# Nanobody design against a MerR transcriptional regulator

The target was a DNA-binding transcriptional regulator of the MerR family from Alphaproteobacteria.

Target sequence: MRIGELSKKTGIATSRIRFYERREILPKAVRGENGYREYPDRAVKVLSLIDDAQRLGFSLSEIRASLSEAAPDFPSRAAMIKALRSKLESIDQHMKDVRARRRAIVKLLDELSD

Starting nanobody, numbered sequentially along the chain: QVQLVETGGGLVQAGGSLRLSCAASGNIDIINTMGWFRQAPGKQRELVAAIIYGLGTTYADSVKGRFTISRDNTKGSVYLQMNSLKPEDTAVYYCAASKSFFPALPWDYWGRGTQVTVSS

Modelled complex:
Amino acid sequence: MRIGELSKKTGIATSRIRFYERREILPKAVRGENGYREYPDRAVKVLSLIDDAQRLGFSLSEIRASLSEAAPDFPSRAAMIKALRSKLESIDQHMKDVRARRRAIVKLLDELSD
Amino acid sequence: QVQLVETGGGLVQAGGSLRLSCAASGNIDIINTMGWFRQAPGKQRELVAAIIYGLGTTYADSVKGRFTISRDNTKGSVYLQMNSLKPEDTAVYYCAASKSFFPALPWDYWGRGTQVTVSS
Repeated sequence: MRIGELSKKTGIATSRIRFYERREILPKAVRGENGYREYPDRAVKVLSLIDDAQRLGFSLSEIRASLSEAAPDFPSRAAMIKALRSKLESIDQHMKDVRARRRAIVKLLDELSD
Repeated sequence: QVQLVETGGGLVQAGGSLRLSCAASGNIDIINTMGWFRQAPGKQRELVAAIIYGLGTTYADSVKGRFTISRDNTKGSVYLQMNSLKPEDTAVYYCAASKSFFPALPWDYWGRGTQVTVSS
């Protein structure tokens, strides 16, 4: 399908779809004889997955890496579980770091308030 | 826009069965998750079951083994087979749909609901 139809079906602006393509997050469209972009029907589902991943706090580079492994196909359940488990480990480590940082600031405030 | 219409609710004795149906219409190509929520009087709405297109199903712990969500492979229709019904299953059941693949994220479209009453 062309980018206009893809935008209408997904509710995602054409500029954002092109941005994802330029950043190699969305696989590049195939060019037809007239030079216009043609997107496969699975692009609808891939764009929805990109949106979900961003809402879950995945960076664009993380999304690109995961989608590159699955290309040209939609990611498998196993691949998604692996990505989610890895993200959870990263979040858990970040929580530890933030807690340690909070403790350090509390101690510093106590020292400076004397 | 997506519209959802539930059918199949009613009154049933404990231990009985009901089958709920939900028909989706409109721009259904963007829907990746469909499911059923329920709300009992005085309680918050809770997810009962979801079907994620291409990925599988999930169920609330309280209904596992008794309820089965399924879909019509040609339409945007989704069904909830409810077996071994208990009085605790009494609620308004809502069909819902989402553009997301993750049931924990907010859901976009909701039906009007259908009453299920399980008598002891």

All structures and binding effects described here were computed, and none was measured.

## 1. Position 53

The first mutant changed the nanobody's tyrosine 53 to phenylalanine, with an essentially neutral predicted effect. Neither version of this CDR2 residue made steady contact with the target, so removing the hydroxyl apparently cost the interface nothing. The starting design remained the parent sequence.

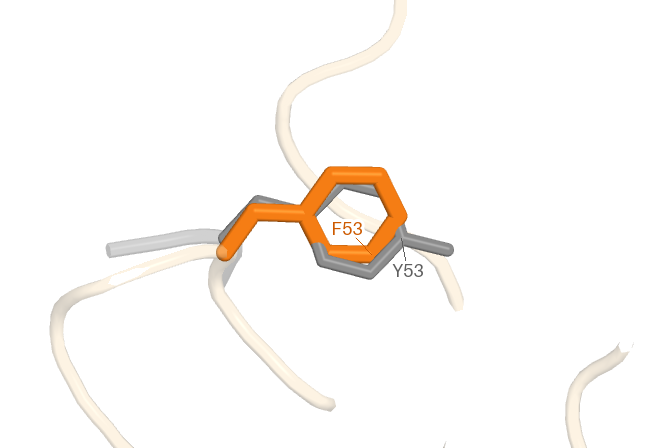
Tyrosine 53 to phenylalanine, with the old side chain in gray and the new one in orange; target residues, blue in the close-ups, are too distant to appear here. The close-ups each come from a single predicted structure, whose polar contacts are dashed; the text follows the consensus of the predictions, so the two can differ.

## 2. Position 29

Changing aspartate 29 to tyrosine in CDR1 had a negative predicted effect. Asp29 had formed a salt bridge with Lys9, on a target helix. The tyrosine ring lay against that lysine but offered no opposite charge, and its bulk may have suited the spot poorly. Asp29 was kept.

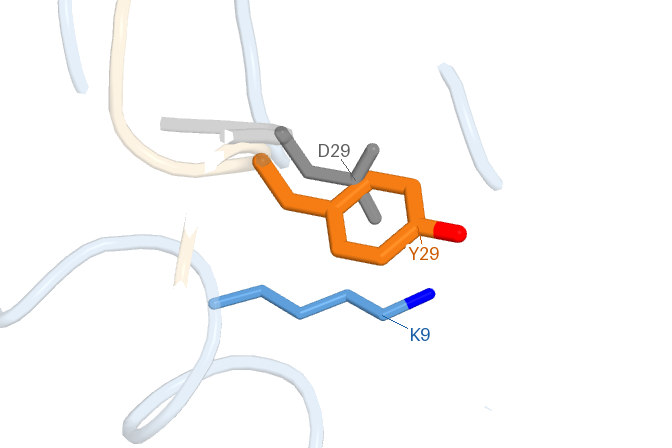
Aspartate 29 to tyrosine, beside target Lys9.

## 3. Positions 30, 100 and 101

This mutant combined isoleucine 30 to threonine, serine 100 to aspartate and phenylalanine 101 to arginine. The predicted effect was strongly negative, and the nanobody could no longer be placed reliably on the target.

In the parent sequence, Ile30 of CDR1 rested against target Lys9, and Ser100 of CDR3 hydrogen-bonded to target Asp52. Phe101 nestled among the target's Lys45, Ser48, Leu49 and Phe74, with its backbone also bonded to Asp52. An aspartate at 100 could have repelled Asp52, and an arginine at 101 would have brought charge into a partly hydrophobic site. Either might explain the loss, and all three changes were discarded.

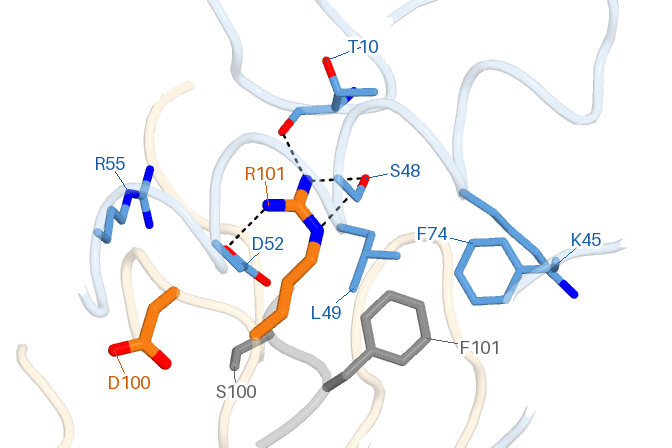
Phenylalanine 101 to arginine and serine 100 to aspartate, with target residues including Lys45, Leu49, Asp52 and Phe74.

## 4. Positions 55 and 104

For leucine 55 to tryptophan together with alanine 104 to serine, the predicted effect was positive. Leu55 in CDR2 had reached only target Met80. The larger tryptophan spread across the target's Phe74, Arg77 and Met80 and hydrogen-bonded to the backbone of Pro75, while its own backbone bonded to Arg77. An indole offers both a broad nonpolar face and an NH donor, which seemed to suit this junction of loop and helix.

Residue 104 in CDR3 had no steady contact before or after. Tryptophan was therefore the likelier source of the gain, though it was not tested alone. Both changes entered the parent sequence.

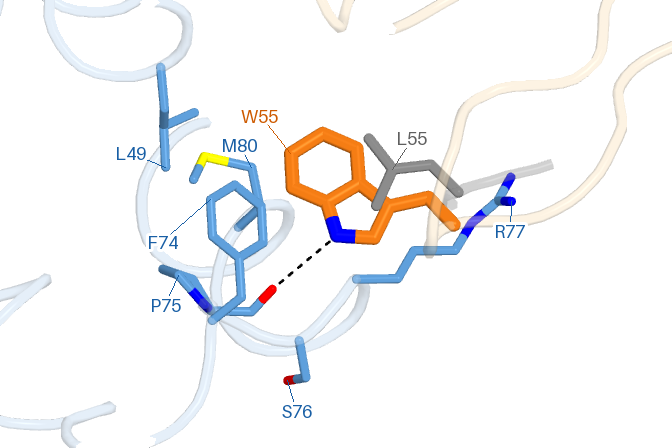
Leucine 55 to tryptophan, near target Phe74, Pro75, Arg77 and Met80.

## 5. Positions 30 and 102

Isoleucine 30 to leucine was paired with phenylalanine 102 to histidine, and the predicted effect was sharply negative. No dependable binding position emerged. Phe102 in CDR3 had lain against the target's Asp52, Leu56, Met80 and Leu84, a mostly hydrophobic patch that a smaller, more polar histidine would probably cover less well. Leucine might also have fitted differently from Ile30 against target Lys9. Neither change was retained.

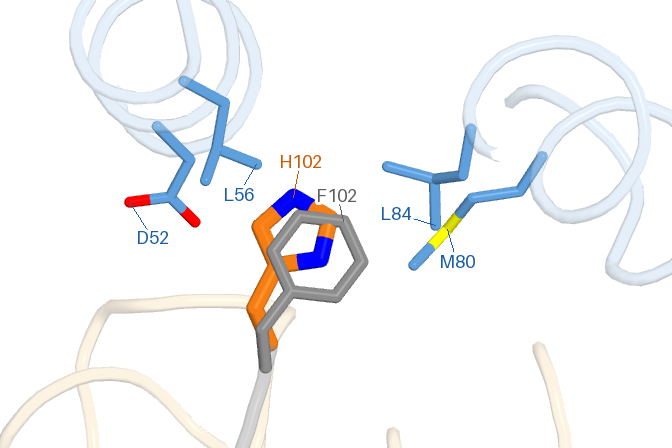
Phenylalanine 102 to histidine, with target Asp52, Leu56, Met80 and Leu84.

## 6. Positions 32 and 55

A large negative effect was predicted for asparagine 32 to tyrosine combined with tryptophan 55 to phenylalanine. In CDR1, Asn32 had hydrogen-bonded to target Ser48. Tyr32 instead leaned on Lys45 and Ser48 and bonded to the backbone of Lys45.

Phe55 kept the contacts with target Arg77 and Met80, including the backbone bond to Arg77, but lost Phe74 and, lacking a ring NH, the bond to Pro75. This was consistent with a particular role for the indole, although the bulkier residue at 32 could also have hurt. The parent sequence stayed as it was.

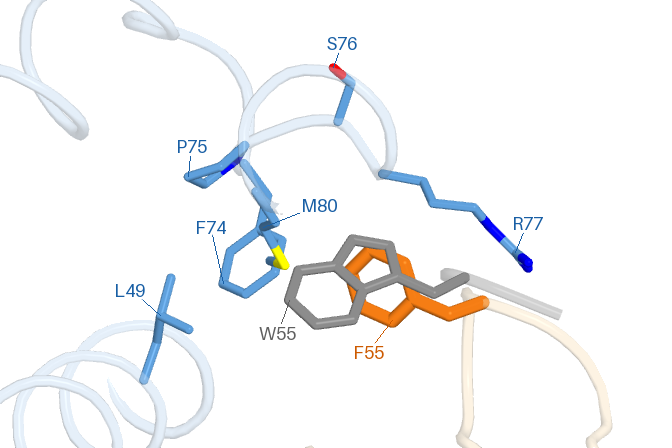
Tryptophan 55 to phenylalanine, near target Phe74, Pro75, Arg77 and Met80.

## 7. Position 29

The predicted effect of aspartate 29 to asparagine was close to neutral. The salt bridge with target Lys9 gave way to glancing contact with Lys9 and Val44, while the nanobody's Thr57 gained a backbone hydrogen bond to target Arg77. The new bond may have offset the loss, or the charge may have mattered little. Together with the tyrosine mutant, this suggested that a small polar residue was sufficient here. Asp29 stayed.

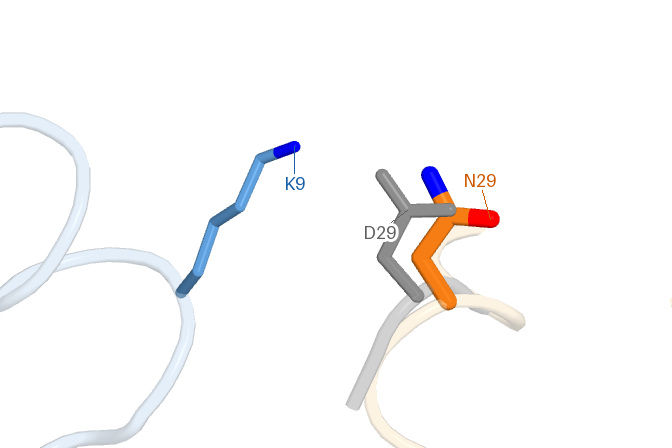
Aspartate 29 to asparagine, beside target Lys9.

## 8. Positions 32, 53 and 102

Asparagine 32 to aspartate, tyrosine 53 to threonine and phenylalanine 102 to tyrosine together had a strongly negative predicted effect. The modelled arrangement of the complex became uncertain.

In the parent sequence, Asn32 bonded to target Ser48, and Tyr53 now touched target Lys45. Aspartate would have removed a hydrogen-bond donor at 32, threonine would have shortened the reach of 53, and Tyr102 would have carried a hydroxyl toward the target's Leu56, Met80 and Leu84. Their contributions could not be separated, and none was kept.

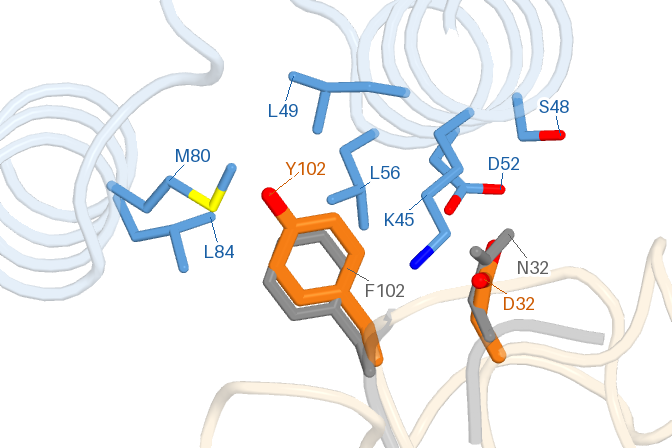
Phenylalanine 102 to tyrosine and asparagine 32 to aspartate, with target residues including Ser48, Leu56, Met80 and Leu84.

## 9. Position 53

Tyrosine 53 to glutamine was neutral, or nearly so, in the prediction. Glutamine lay against target Lys45 as tyrosine had, suggesting that this contact did not need an aromatic ring. The parent sequence retained Tyr53.

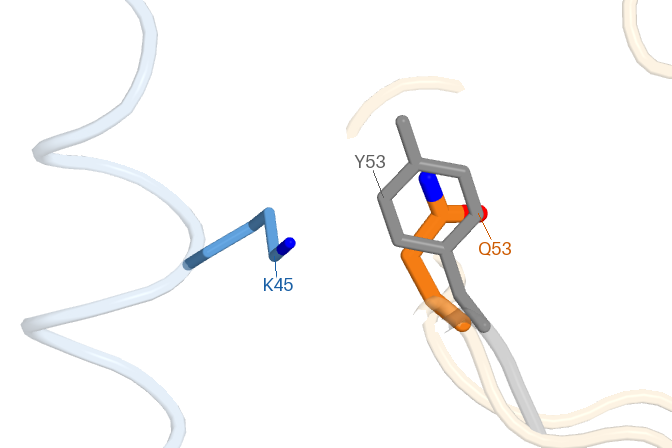
Tyrosine 53 to glutamine, beside target Lys45.

## 10. Position 54

A positive predicted effect came from changing glycine 54 to alanine in CDR2. Glycine had made no steady contact, whereas the added methyl group met Phe74 in the target's loop. It probably filled a small hydrophobic gap next to the nanobody's Trp55, and may also have stiffened CDR2. As the only change in this mutant, Ala54 accounted for the gain, and it joined the parent sequence.

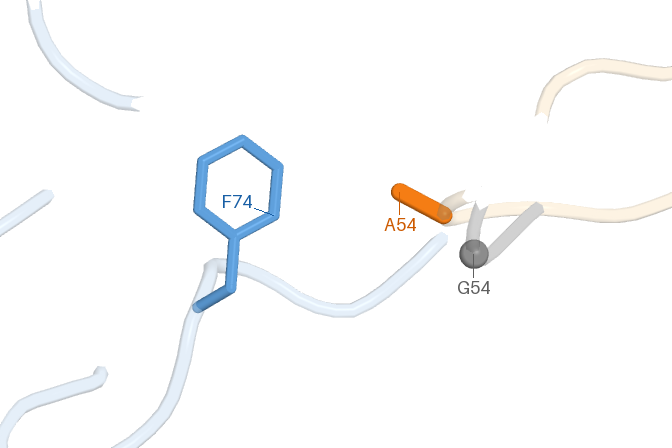
Glycine 54 to alanine, beside target Phe74.

## 11. Positions 101, 102 and 105

Three CDR3 changes came together: phenylalanine 101 to asparagine, phenylalanine 102 to aspartate and leucine 105 to alanine. Their predicted effect was heavily negative, with no trustworthy placement of the nanobody.

The two rings had covered a surface that included the target's Leu49, Leu56, Phe74 and Met80, and Leu105 had rested on target Asp52. The replacements stripped away much of the loop's nonpolar surface and put a negative charge near Asp52, both plausible reasons for the result. The mutant was set aside.

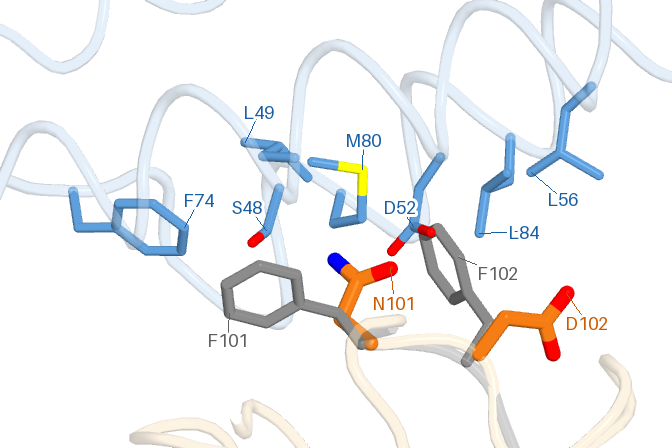
Phenylalanine 101 to asparagine and phenylalanine 102 to aspartate, overlaid on the earlier design's pose, with target residues including Leu49, Asp52, Leu56 and Phe74.

## 12. Positions 32 and 102

With asparagine 32 to histidine and phenylalanine 102 to glycine, the predicted effect was strongly negative. The nanobody again lacked a well-defined position. Glycine left no side chain to cover the target's Asp52, Leu56 and Met80, and histidine may not have reproduced the bond from Asn32 to target Ser48. Both changes were dropped.

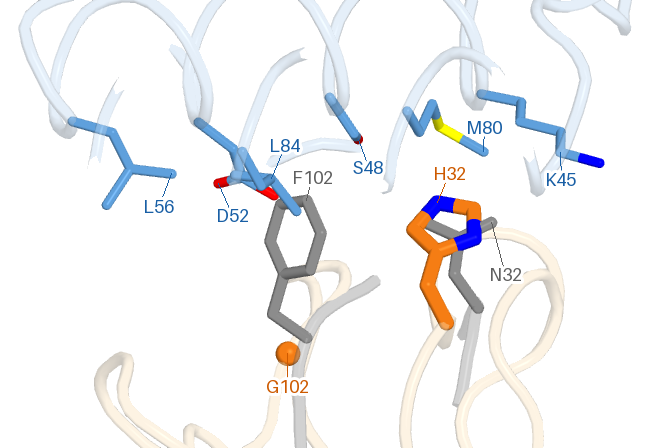
Phenylalanine 102 to glycine and asparagine 32 to histidine, with target residues including Ser48, Asp52, Leu56 and Met80.

## 13. Positions 53, 99 and 106

Tyrosine 53 to phenylalanine, lysine 99 to arginine and proline 106 to tyrosine gave a positive predicted effect in combination. In CDR3, Pro106 had only grazed target Arg55, while Tyr106 lay against it, as aromatic rings often do with arginine. The nanobody's Leu105 also gained contact with target Leu56.

Other shifts looked less helpful. Lys99 had brushed target Ser48, but Arg99 sat near the like charge of Arg55, and the nanobody's Asn32 lost its bond to Ser48. Residue 53 had no steady contact in either form. Tyr106 offered the most plausible explanation for the gain, without being isolated, and all three changes passed into the parent sequence.

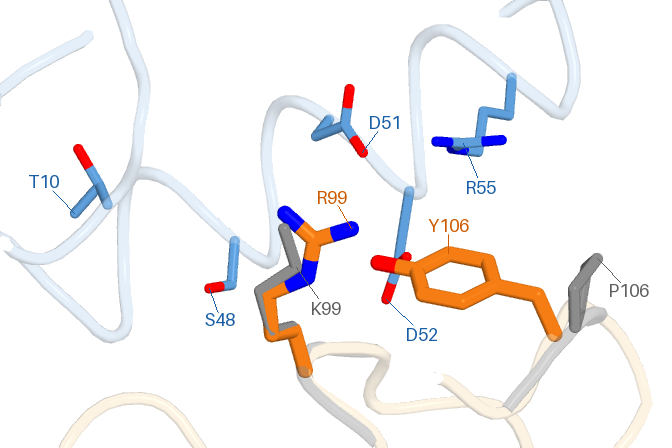
Proline 106 to tyrosine and lysine 99 to arginine, with target residues including Ser48, Asp52 and Arg55.

## 14. Position 105

Changing leucine 105 to phenylalanine in CDR3 produced an essentially neutral predicted effect. The ring kept leucine's contacts with target Asp52 and Leu56 and also reached Arg55. The position appeared to accept either hydrophobic residue without rewarding the extra size, and Leu105 remained.

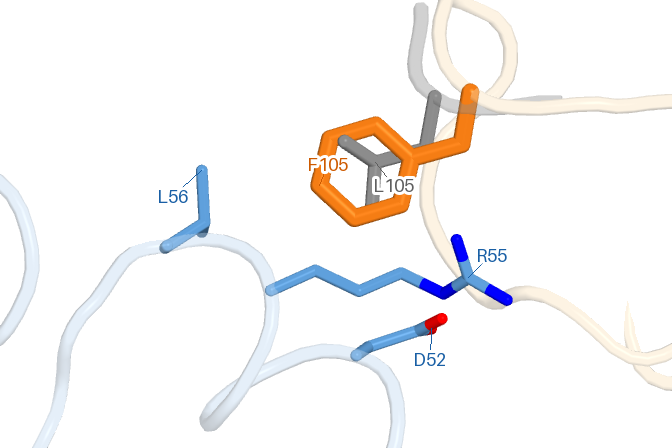
Leucine 105 to phenylalanine, with target Asp52, Arg55 and Leu56.

## 15. Positions 54, 99 and 106

This mutant carried alanine 54 to glycine, arginine 99 to lysine and tyrosine 106 to aspartate, and its predicted effect was negative. Asp106 formed a salt bridge with target Arg55, Lys99 returned to light contact with target Ser48, and the nanobody's Asn32 regained its bond to Ser48.

Against that, the target's Phe74 lost its contact with residue 54, Arg55 lost the tyrosine ring, and Leu56 lost Leu105. The improved charge pairing apparently did not repay the lost packing, although removing the helpful Ala54 might alone have explained the decline. The parent sequence was kept.

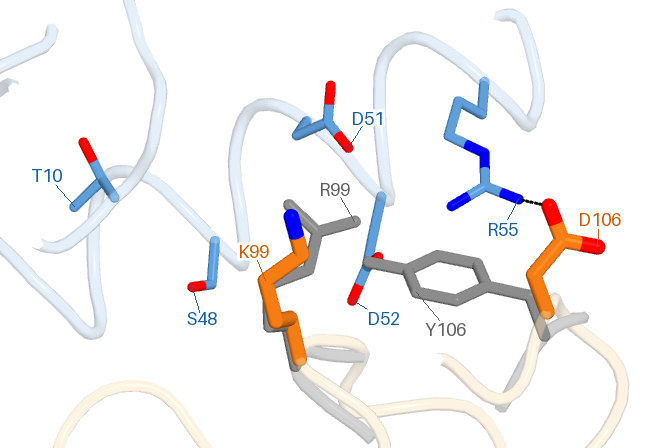
Tyrosine 106 to aspartate and arginine 99 to lysine, with target residues including Ser48, Asp52 and Arg55.

## 16. Positions 32 and 100

The predicted effect of asparagine 32 to aspartate with serine 100 to isoleucine was strongly negative. No reliable complex was obtained. Asn32 had only skimmed target Lys45 and Ser48 in this parent sequence, but Ser100 still hydrogen-bonded to target Asp52. Isoleucine had no hydroxyl for that bond and may have crowded the site, though a cost from Asp32 could not be excluded. Neither change was adopted.

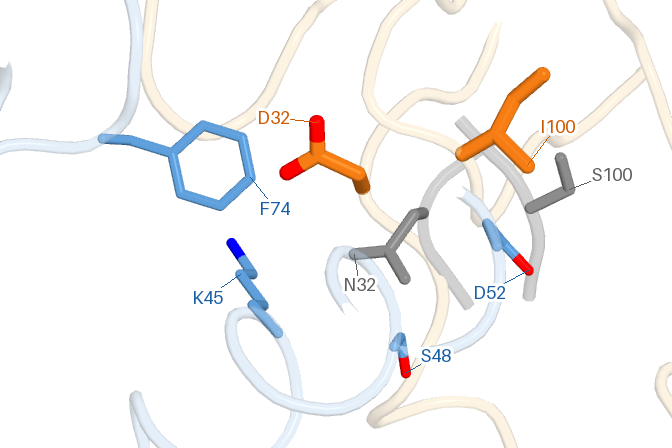
Serine 100 to isoleucine and asparagine 32 to aspartate, with target Lys45, Ser48, Asp52 and Phe74.

## The final design and the target's preferences

Mutant 13 was the best overall, differing from the start by Phe53, Ala54, Trp55, Arg99, Ser104 and Tyr106. Its predicted binding was far better than that of the starting design, with moderate confidence in the modelled interface.

Final sequence: QVQLVETGGGLVQAGGSLRLSCAASGNIDIINTMGWFRQAPGKQRELVAAIIFAWGTTYADSVKGRFTISRDNTKGSVYLQMNSLKPEDTAVYYCAASRSFFPSLYWDYWGRGTQVTVSS

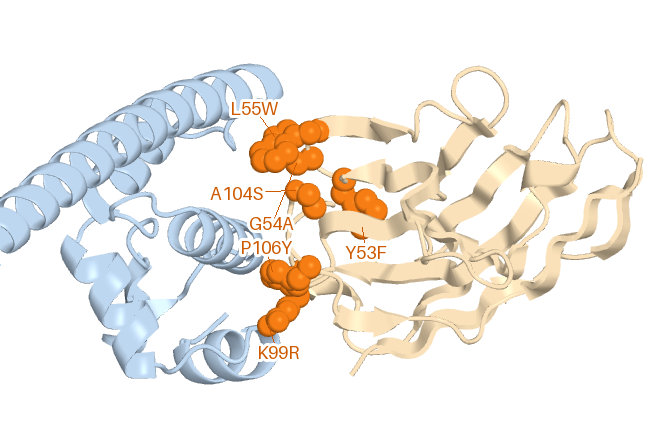
The whole final complex, with the target in pale blue, the nanobody in pale orange and the side chains that differ from the start as orange spheres.

The predictions favored a hydrophobic CDR3 against the target helix running from Lys45 to Leu56, with Phe101, Phe102 and leucine or phenylalanine at 105. Beside them, the Ser100 hydroxyl and the Phe101 backbone bonded to target Asp52, and Tyr106 lay against target Arg55. In CDR2, the favored residues were alanine at 54, touching target Phe74, and tryptophan at 55, spanning the target from Phe74 to Met80 and bonding to the Pro75 backbone. In CDR1, a small polar residue at 29 and isoleucine at 30 suited the area around target Lys9. Position 53 tolerated tyrosine, phenylalanine and glutamine.

The predictions disfavored tyrosine at 29 and every mutant that replaced Ile30, Asn32, Ser100, Phe101 or Phe102, though those five were only ever changed in combinations. Overall, they argued against making the CDR3 core smaller or more polar, placing negative charge near target Asp52, or giving up close packing for an added salt bridge.